# A nanobody against the helical face of ParE

The surface this nanobody covers is a largely helical face of ParE, a plasmid stabilization system protein from Aureimonas, where nonpolar side chains mix with charged ones. All structures and binding effects described here come from computation, not experiment.

Target sequence: MRPVIFAPEAIHDIQEIHDALWERFGPLQAARSIARLLAHCEGFARFPERGRLRNDLRTGLRLVGYRRLASIAFFVDTKQVTILRVFGAGRDITSADFKRG

Starting nanobody: QVQLVESGGGLVQAGGSLRLSCVVSGSISNAILMGWYRQAPGKQRELVAAIVRQGIPLYVDSVKGRFTISKDNAKKTVYLQMNSLKPEDTADYFCNLELLTGGLSDVWGQGTQVTVSS

Computed backbone of the complex, before any changes:
């Protein structure tokens, strides 16, 4: 089974979502929400073709929502599933979010 | 059923450091999060740091930059490195696990006391 790897920018995104949830719902509910979101991402290794293919943003990119909390952007290749970004709810997602300069 | 044993607490002057350990007996394979909690006299137990199964640490604002949570899955141990300790960090410290089903483990250890003198 292919590993699910979190890119550094996704880790930063996750920590930003945690901090926003912490401020609104307190530390326990924020940590629970993050832990459950990430456990959900582990399922992408089994069913990697889930979500909407968004070639307009980046070739091969898939985007899937999670419980109105986040949109998960990921890429699947033969070696692994890579979580590229995790956008908080209501974020306007554009191709600029995926450019490497 | 999971059992949790905390250790490493003690008396330290403000600005000092302590490293807490939490040894878990039983399976940790279903744990999605391992956390450190603290309870000061007259206050409710509160989460201060957590590490998710995937290794990403999460902190409350009051400990960011001072505390570091880590884990060693082979030893079934969760650590809390506490630096730049302040008197307001004085509390009993406990660890616990969040399971994907069933939520937080219903068994707490005895905790380990941290006392920070001014």

Numbering runs sequentially along each chain, not by an antibody scheme. Every replacement is in the binder, and each mutant is compared with the current lead, initially the starting nanobody.

## The CDR loops along the helices

Q: V52A, E98D and G103N: keep or toss?

A: Keep; predicted binding improves. In CDR2, V52 rests against target A35 and L38, whereas alanine only grazes L38. In CDR3, the shorter D98 keeps the salt bridge to target R32 but loses the one to R36, and N103 brushes R32. Binder G102 gains a backbone hydrogen bond to R32, and I56 trades target Q15 for F6 and L38, though Q54 loses its bond to the L38 backbone. Resettled loops may explain the gain. All three replacements enter the current lead.

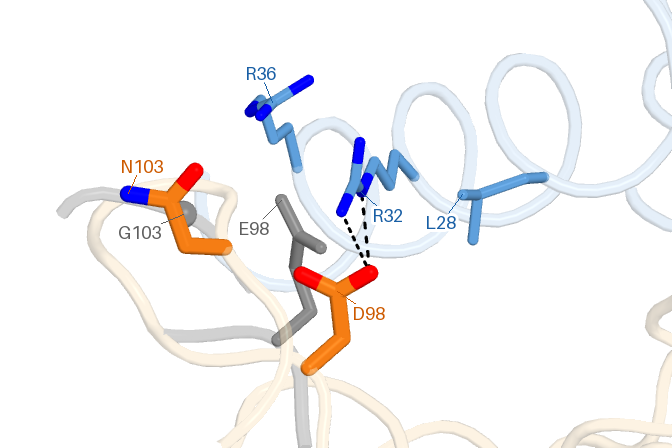
E98D and G103N near target L28, R32 and R36, with old side chains gray, new ones orange and target residues blue. Dashes in these pictures mark polar contacts in a single prediction; the text counts only contacts that most of the models share.

Q: Do I32N, R53K and Q54E hurt binding?

A: Yes, predicted binding falls sharply. CDR1's I32 loses its contact with target A35 on becoming asparagine. In CDR2, K53 fails to keep arginine's salt bridge to target E42, and E54 puts a negative charge beside that glutamate, where glutamine offers a hydrogen bond. Attraction probably turns into repulsion.

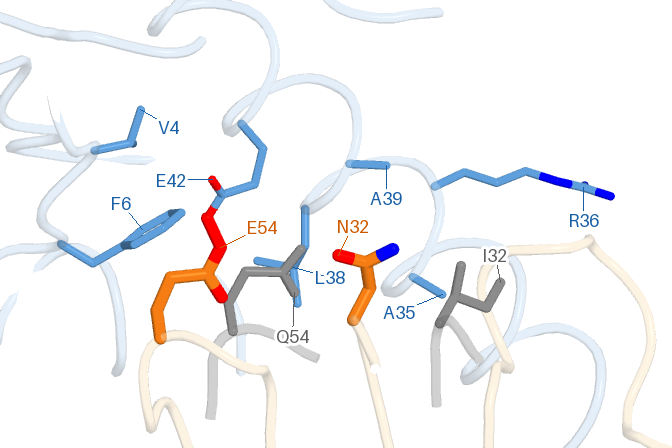
Q54E and I32N with target F6, A35, L38 and E42.

Q: Imagine the current lead with I32Y, L33P and G102D. How would its affinity compare?

A: Predicted affinity is far lower, and no reliable binding pose emerges. In the current lead, I32 and L33 cover target A35, with L33 also reaching A31. A bulky tyrosine and a rigid proline may fit poorly over these small residues, while aspartate could disturb G102's bond to target R32.

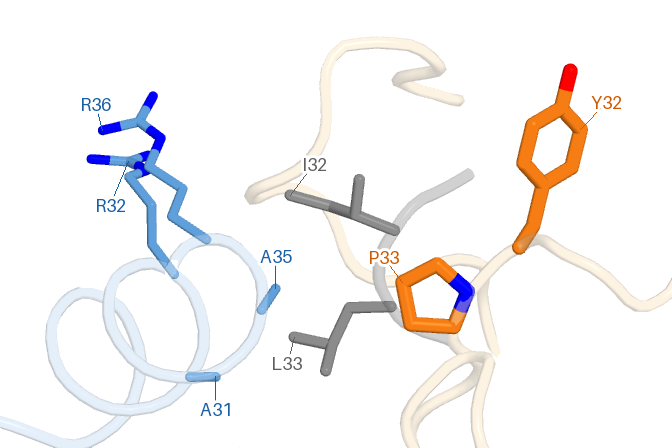
L33P and I32Y with target A31, R32, A35 and R36.

Q: Is the D98E, G102N mutant predicted to bind more strongly?

A: No, it appears much weaker, with no trustworthy pose. Both positions engage target R32 in the current lead. Glutamate at 98 already bridges to R32 in the starting nanobody, so suspicion falls on G102N: the loop may need glycine's flexibility.

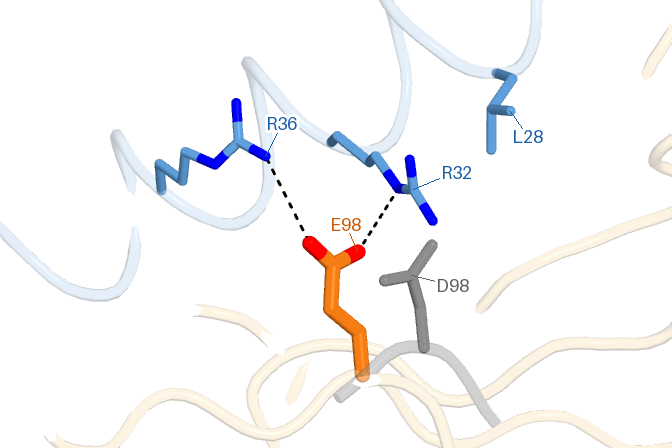
D98E with target L28, R32 and R36.

Q: If the current lead acquires R53F, I56T and G102T, which way does binding move?

A: Steeply downward, by prediction, and the placement becomes uncertain. Phenylalanine cannot replace R53's salt bridge to target E42. Threonine offers less nonpolar surface than CDR2's I56 to the hydrophobic patch of target F6, I11, I14 and L38. Losing G102 may compound both problems.

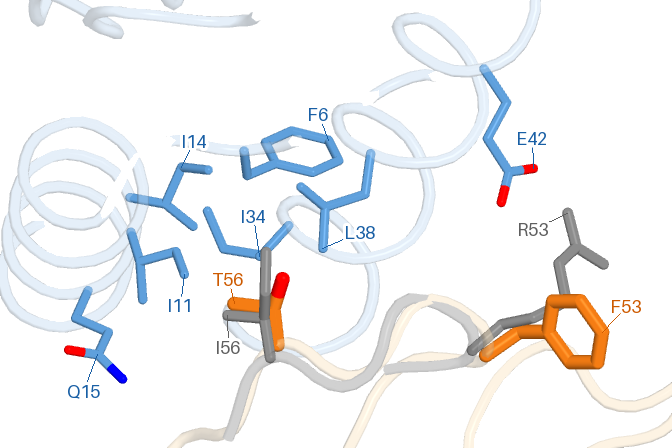
I56T and R53F, laid onto the earlier pose, with target F6, I11, I14, L38 and E42.

Q: Could L33K, A52P and Q54R boost binding?

A: No, predicted binding is greatly reduced, and the nanobody docks differently. K33 and P52 now lie against target W22, and R54 pairs with target E16. These contacts evidently fail to repay the loss of L33 on target A31 and A35, and of Q54 on F6, L38 and E42.

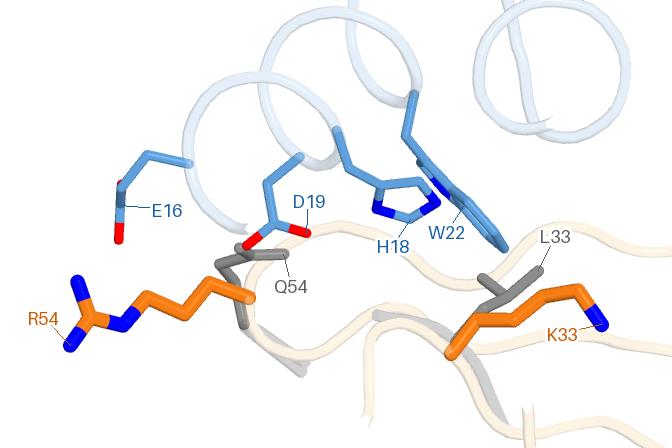
Q54R and L33K, with the old binder laid onto the new pose, near target E16, H18, D19 and W22.

Q: P57A with G102P: keep or toss?

A: Toss; predicted binding is far worse. A57 in CDR2 retains proline's backbone hydrogen bond to target Q15, but P102 loses glycine's bond to target R32. The pose shifts and I56 leaves target I14. Moving a rigid proline from one loop to another may reshape both.

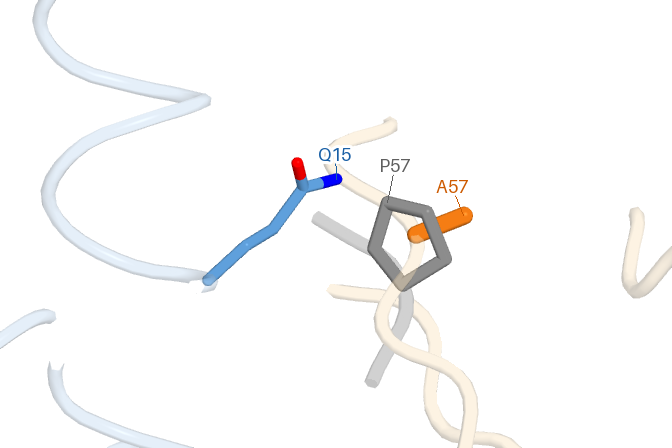
P57A with target Q15.

## CDR3 and target R32

Q: Do D98G and N103T hurt binding?

A: Yes, severely in the prediction, which finds no dependable pose. N103 only skims target R32, but D98 supplies a salt bridge that glycine cannot make. Removing that acid is the likelier cause.

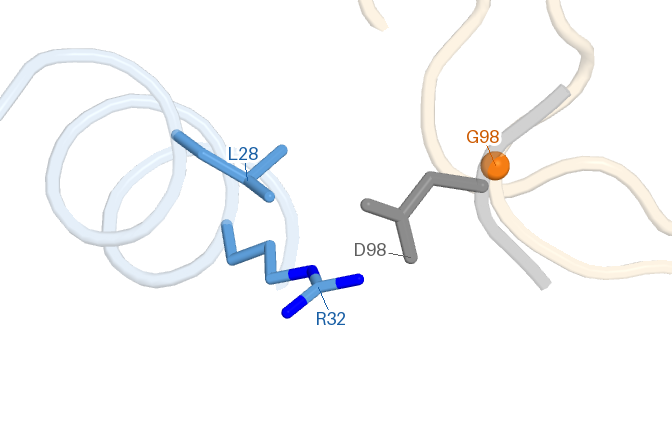
D98G, laid onto the earlier pose, with target L28 and R32.

Q: Imagine the current lead with L99F and D106E. How would its affinity compare?

A: Predicted affinity is higher. Neither CDR3 position touches the target consistently, before or after, so their contacts do not explain the gain. Binder Q54 does recover its hydrogen bond to the backbone of target L38, perhaps indirectly. Both replacements join the current lead.

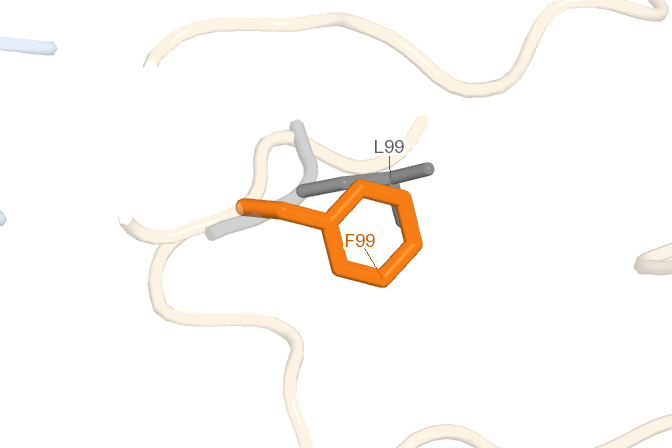
L99F, with no target residue close enough to draw.

## CDR1, CDR2 and the middle of the face

Q: Is the I32D, L33V, Q54F mutant predicted to bind more strongly?

A: No, it appears far weaker and lacks a convincing pose. Aspartate brings charge to a nonpolar contact with target A35, and valine shortens the side chain that covers A31. Phenylalanine cannot make Q54's hydrogen bonds to target E42 and the L38 backbone. Any of these could contribute.

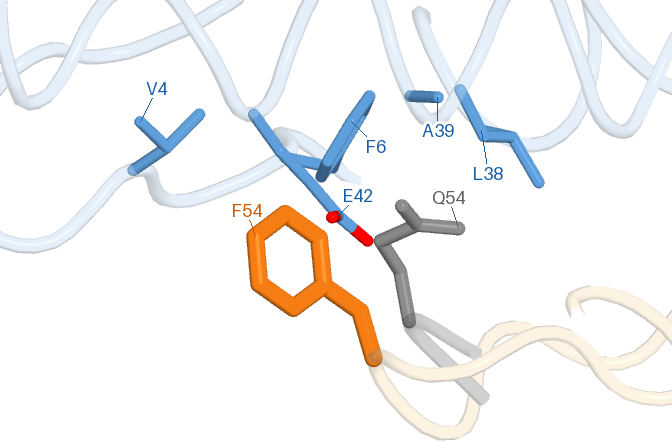
Q54F with target F6, L38 and E42.

Q: If the current lead acquires A52W, Q54V and L58I, which way does binding move?

A: The prediction moves far downward, with no settled pose. Tryptophan may crowd the spot where A52 grazes target L38, and valine lacks Q54's hydrogen-bonding amide. Isoleucine changes the shape of CDR2's L58, which nestles against target H18, A31 and I34.

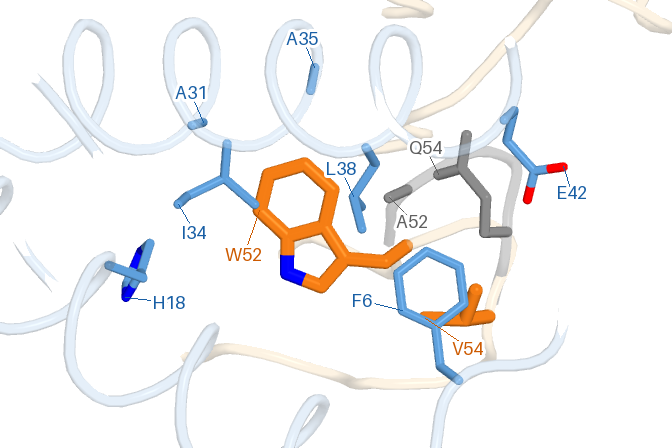
Q54V and A52W with target F6, A35, L38 and E42.

Q: Could L33I and Y59W boost binding?

A: No, predicted binding drops markedly. I33 still covers target A31 and A35, and W59 in CDR2, like the tyrosine, only brushes the surface around target H18. The losses lie elsewhere: framework L47 leaves target L28, I56 leaves target I14, and Q54 loses its bond to the target backbone. Small changes in shape may unseat distant contacts.

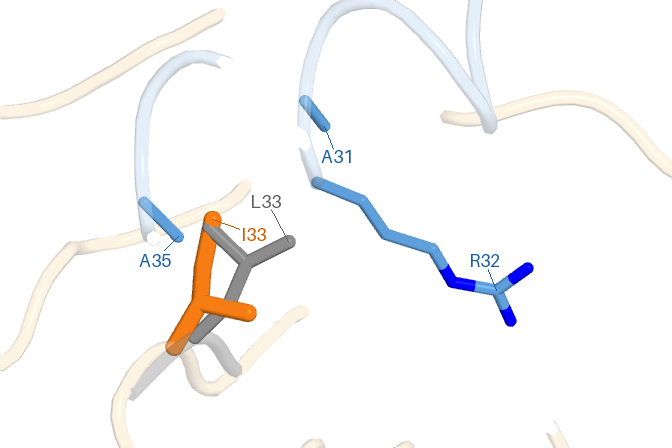
L33I with target A31, R32 and A35.

Q: L33E with L58H: keep or toss?

A: Toss; predicted binding is much worse, in a different pose. E33 moves to target H18 and W22, and H58 to target P27. Both original leucines touch target A31, and exchanging them for a charged and a polar residue probably undoes that shared packing.

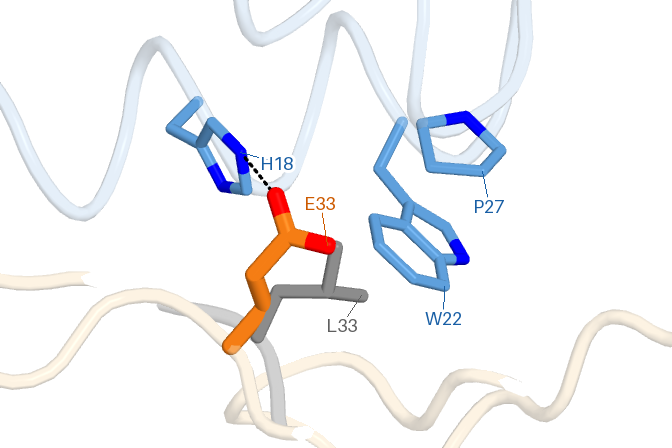
L33E, with the old binder laid onto the new pose, near target H18, W22 and P27.

Q: Do I32V, P57K and L100H hurt binding?

A: Yes, predicted binding suffers greatly, and no clear pose remains. Valine offers target A35 less surface, lysine may loosen the backbone that bonds to target Q15, and CDR3's L100 makes only glancing contact with target R36 and A39. These modest contacts do not readily explain so large a loss.

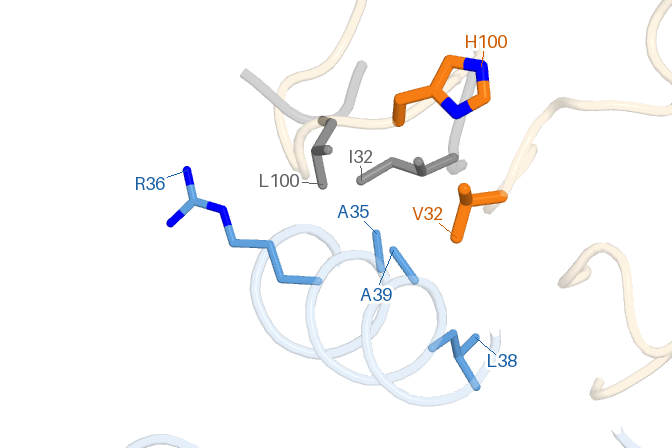
I32V and L100H with target A35, R36, L38 and A39.

Q: Imagine the current lead with L33Y, L100F and G102R. How would its affinity compare?

A: Predicted affinity is much lower. Y33 keeps the contacts with target A31 and A35, and F100 now rests on target R36. However, R102 loses glycine's bond to target R32, and Q54 loses its bond to the target backbone. A positive charge near the target's arginines may also be unwelcome.

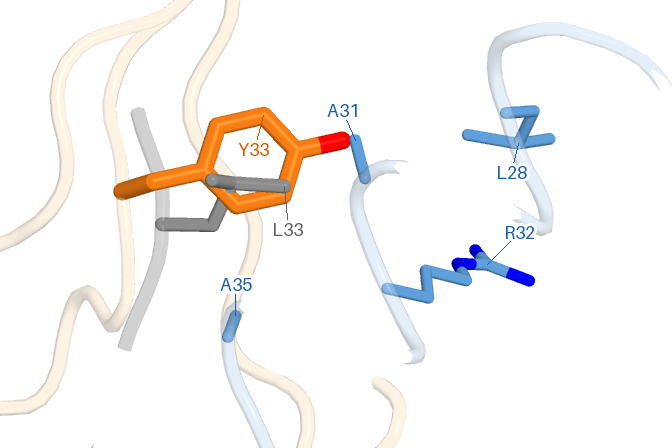
L33Y with target L28, A31, R32 and A35.

Q: Is the R53V, I56N mutant predicted to bind more strongly?

A: No, it appears far weaker, and its position is unresolved. Valine cannot pair with target E42, and asparagine brings a polar amide to the hydrophobic patch around target I11 and L38. As with R53F and I56T, the two likely losses cannot be separated.

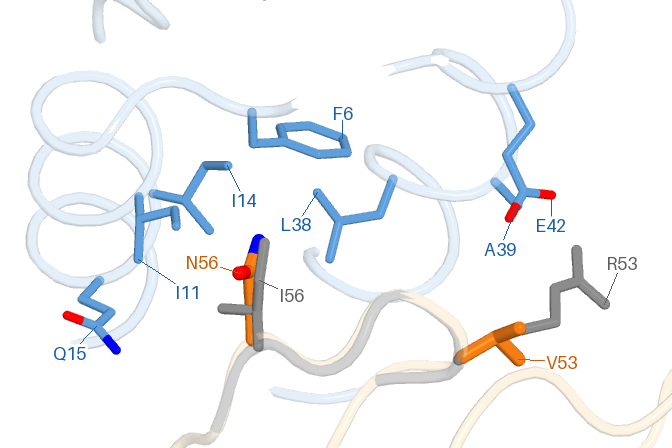
I56N and R53V, laid onto the earlier pose, with target F6, I11, I14, L38 and E42.

Q: If the current lead acquires L58T, D98E and N103G, which way does binding move?

A: Upward, by prediction. T58 gives up target I34 but keeps A31, reaches P27 and hydrogen-bonds to H18, so a small hydroxyl side chain seems to suit this partly polar spot. E98 keeps the salt bridge to target R32, and position 103 stays out of steady contact. Nearby, Q54 gains target I11 but loses its packing against E42 and its backbone bond, while I56 trades target F6 for Q15. The new hydrogen bond is a plausible, unisolated cause. All three replacements are kept.

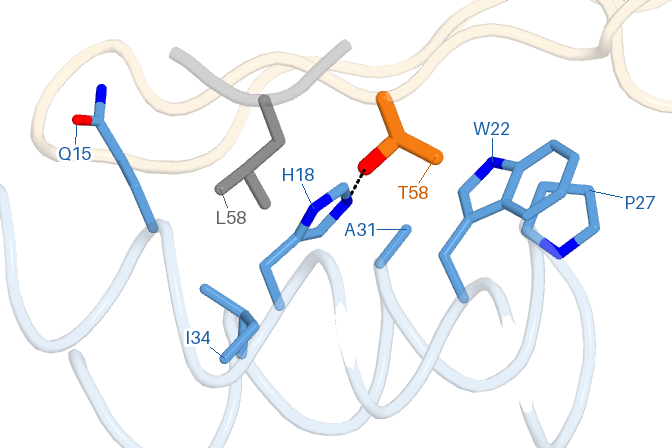
L58T with target H18, P27, A31 and I34.

## What ParE wants from a binder

That mutant is the best design overall, with a confidently modelled interface and far better predicted binding than the start. Positions 98 and 103 have reverted, leaving V52A, L58T, L99F and D106E.

Final nanobody: QVQLVESGGGLVQAGGSLRLSCVVSGSISNAILMGWYRQAPGKQRELVAAIARQGIPTYVDSVKGRFTISKDNAKKTVYLQMNSLKPEDTADYFCNLEFLTGGLSEVWGQGTQVTVSS

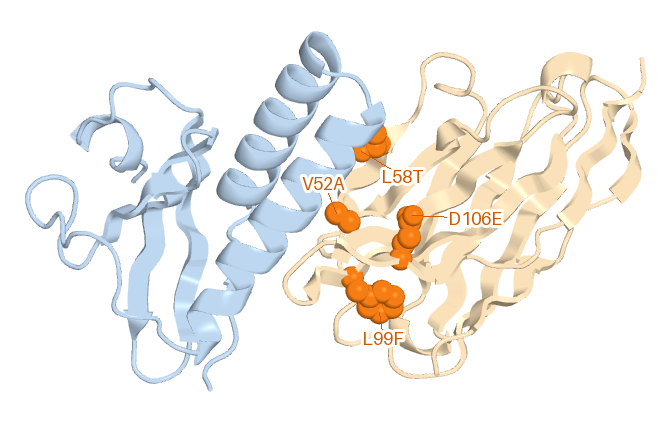
The final complex, with the target pale blue, the binder pale orange and side chains that differ from the start as orange spheres.

Every mutant combines replacements, so individual preferences are inferences. The predictions favor aliphatic I32 and L33 over target A31 and A35, a small residue at binder position 52, and nonpolar I56 against target I14 and I34. Target E42 is served by R53's positive charge and Q54's neutral amide, and target H18 by T58's hydroxyl. Framework L47, V60, D61 and K64 cover the area of target W22, P27 and L28.

For target R32, the predictions favor an acid at binder position 98, either aspartate or glutamate, and E106 adds a second salt bridge in the final model. They argue against placing an acid beside target E42, making binder position 56 polar, or replacing L33 or G102: every mutant altered at either of those two positions is predicted to bind far more weakly.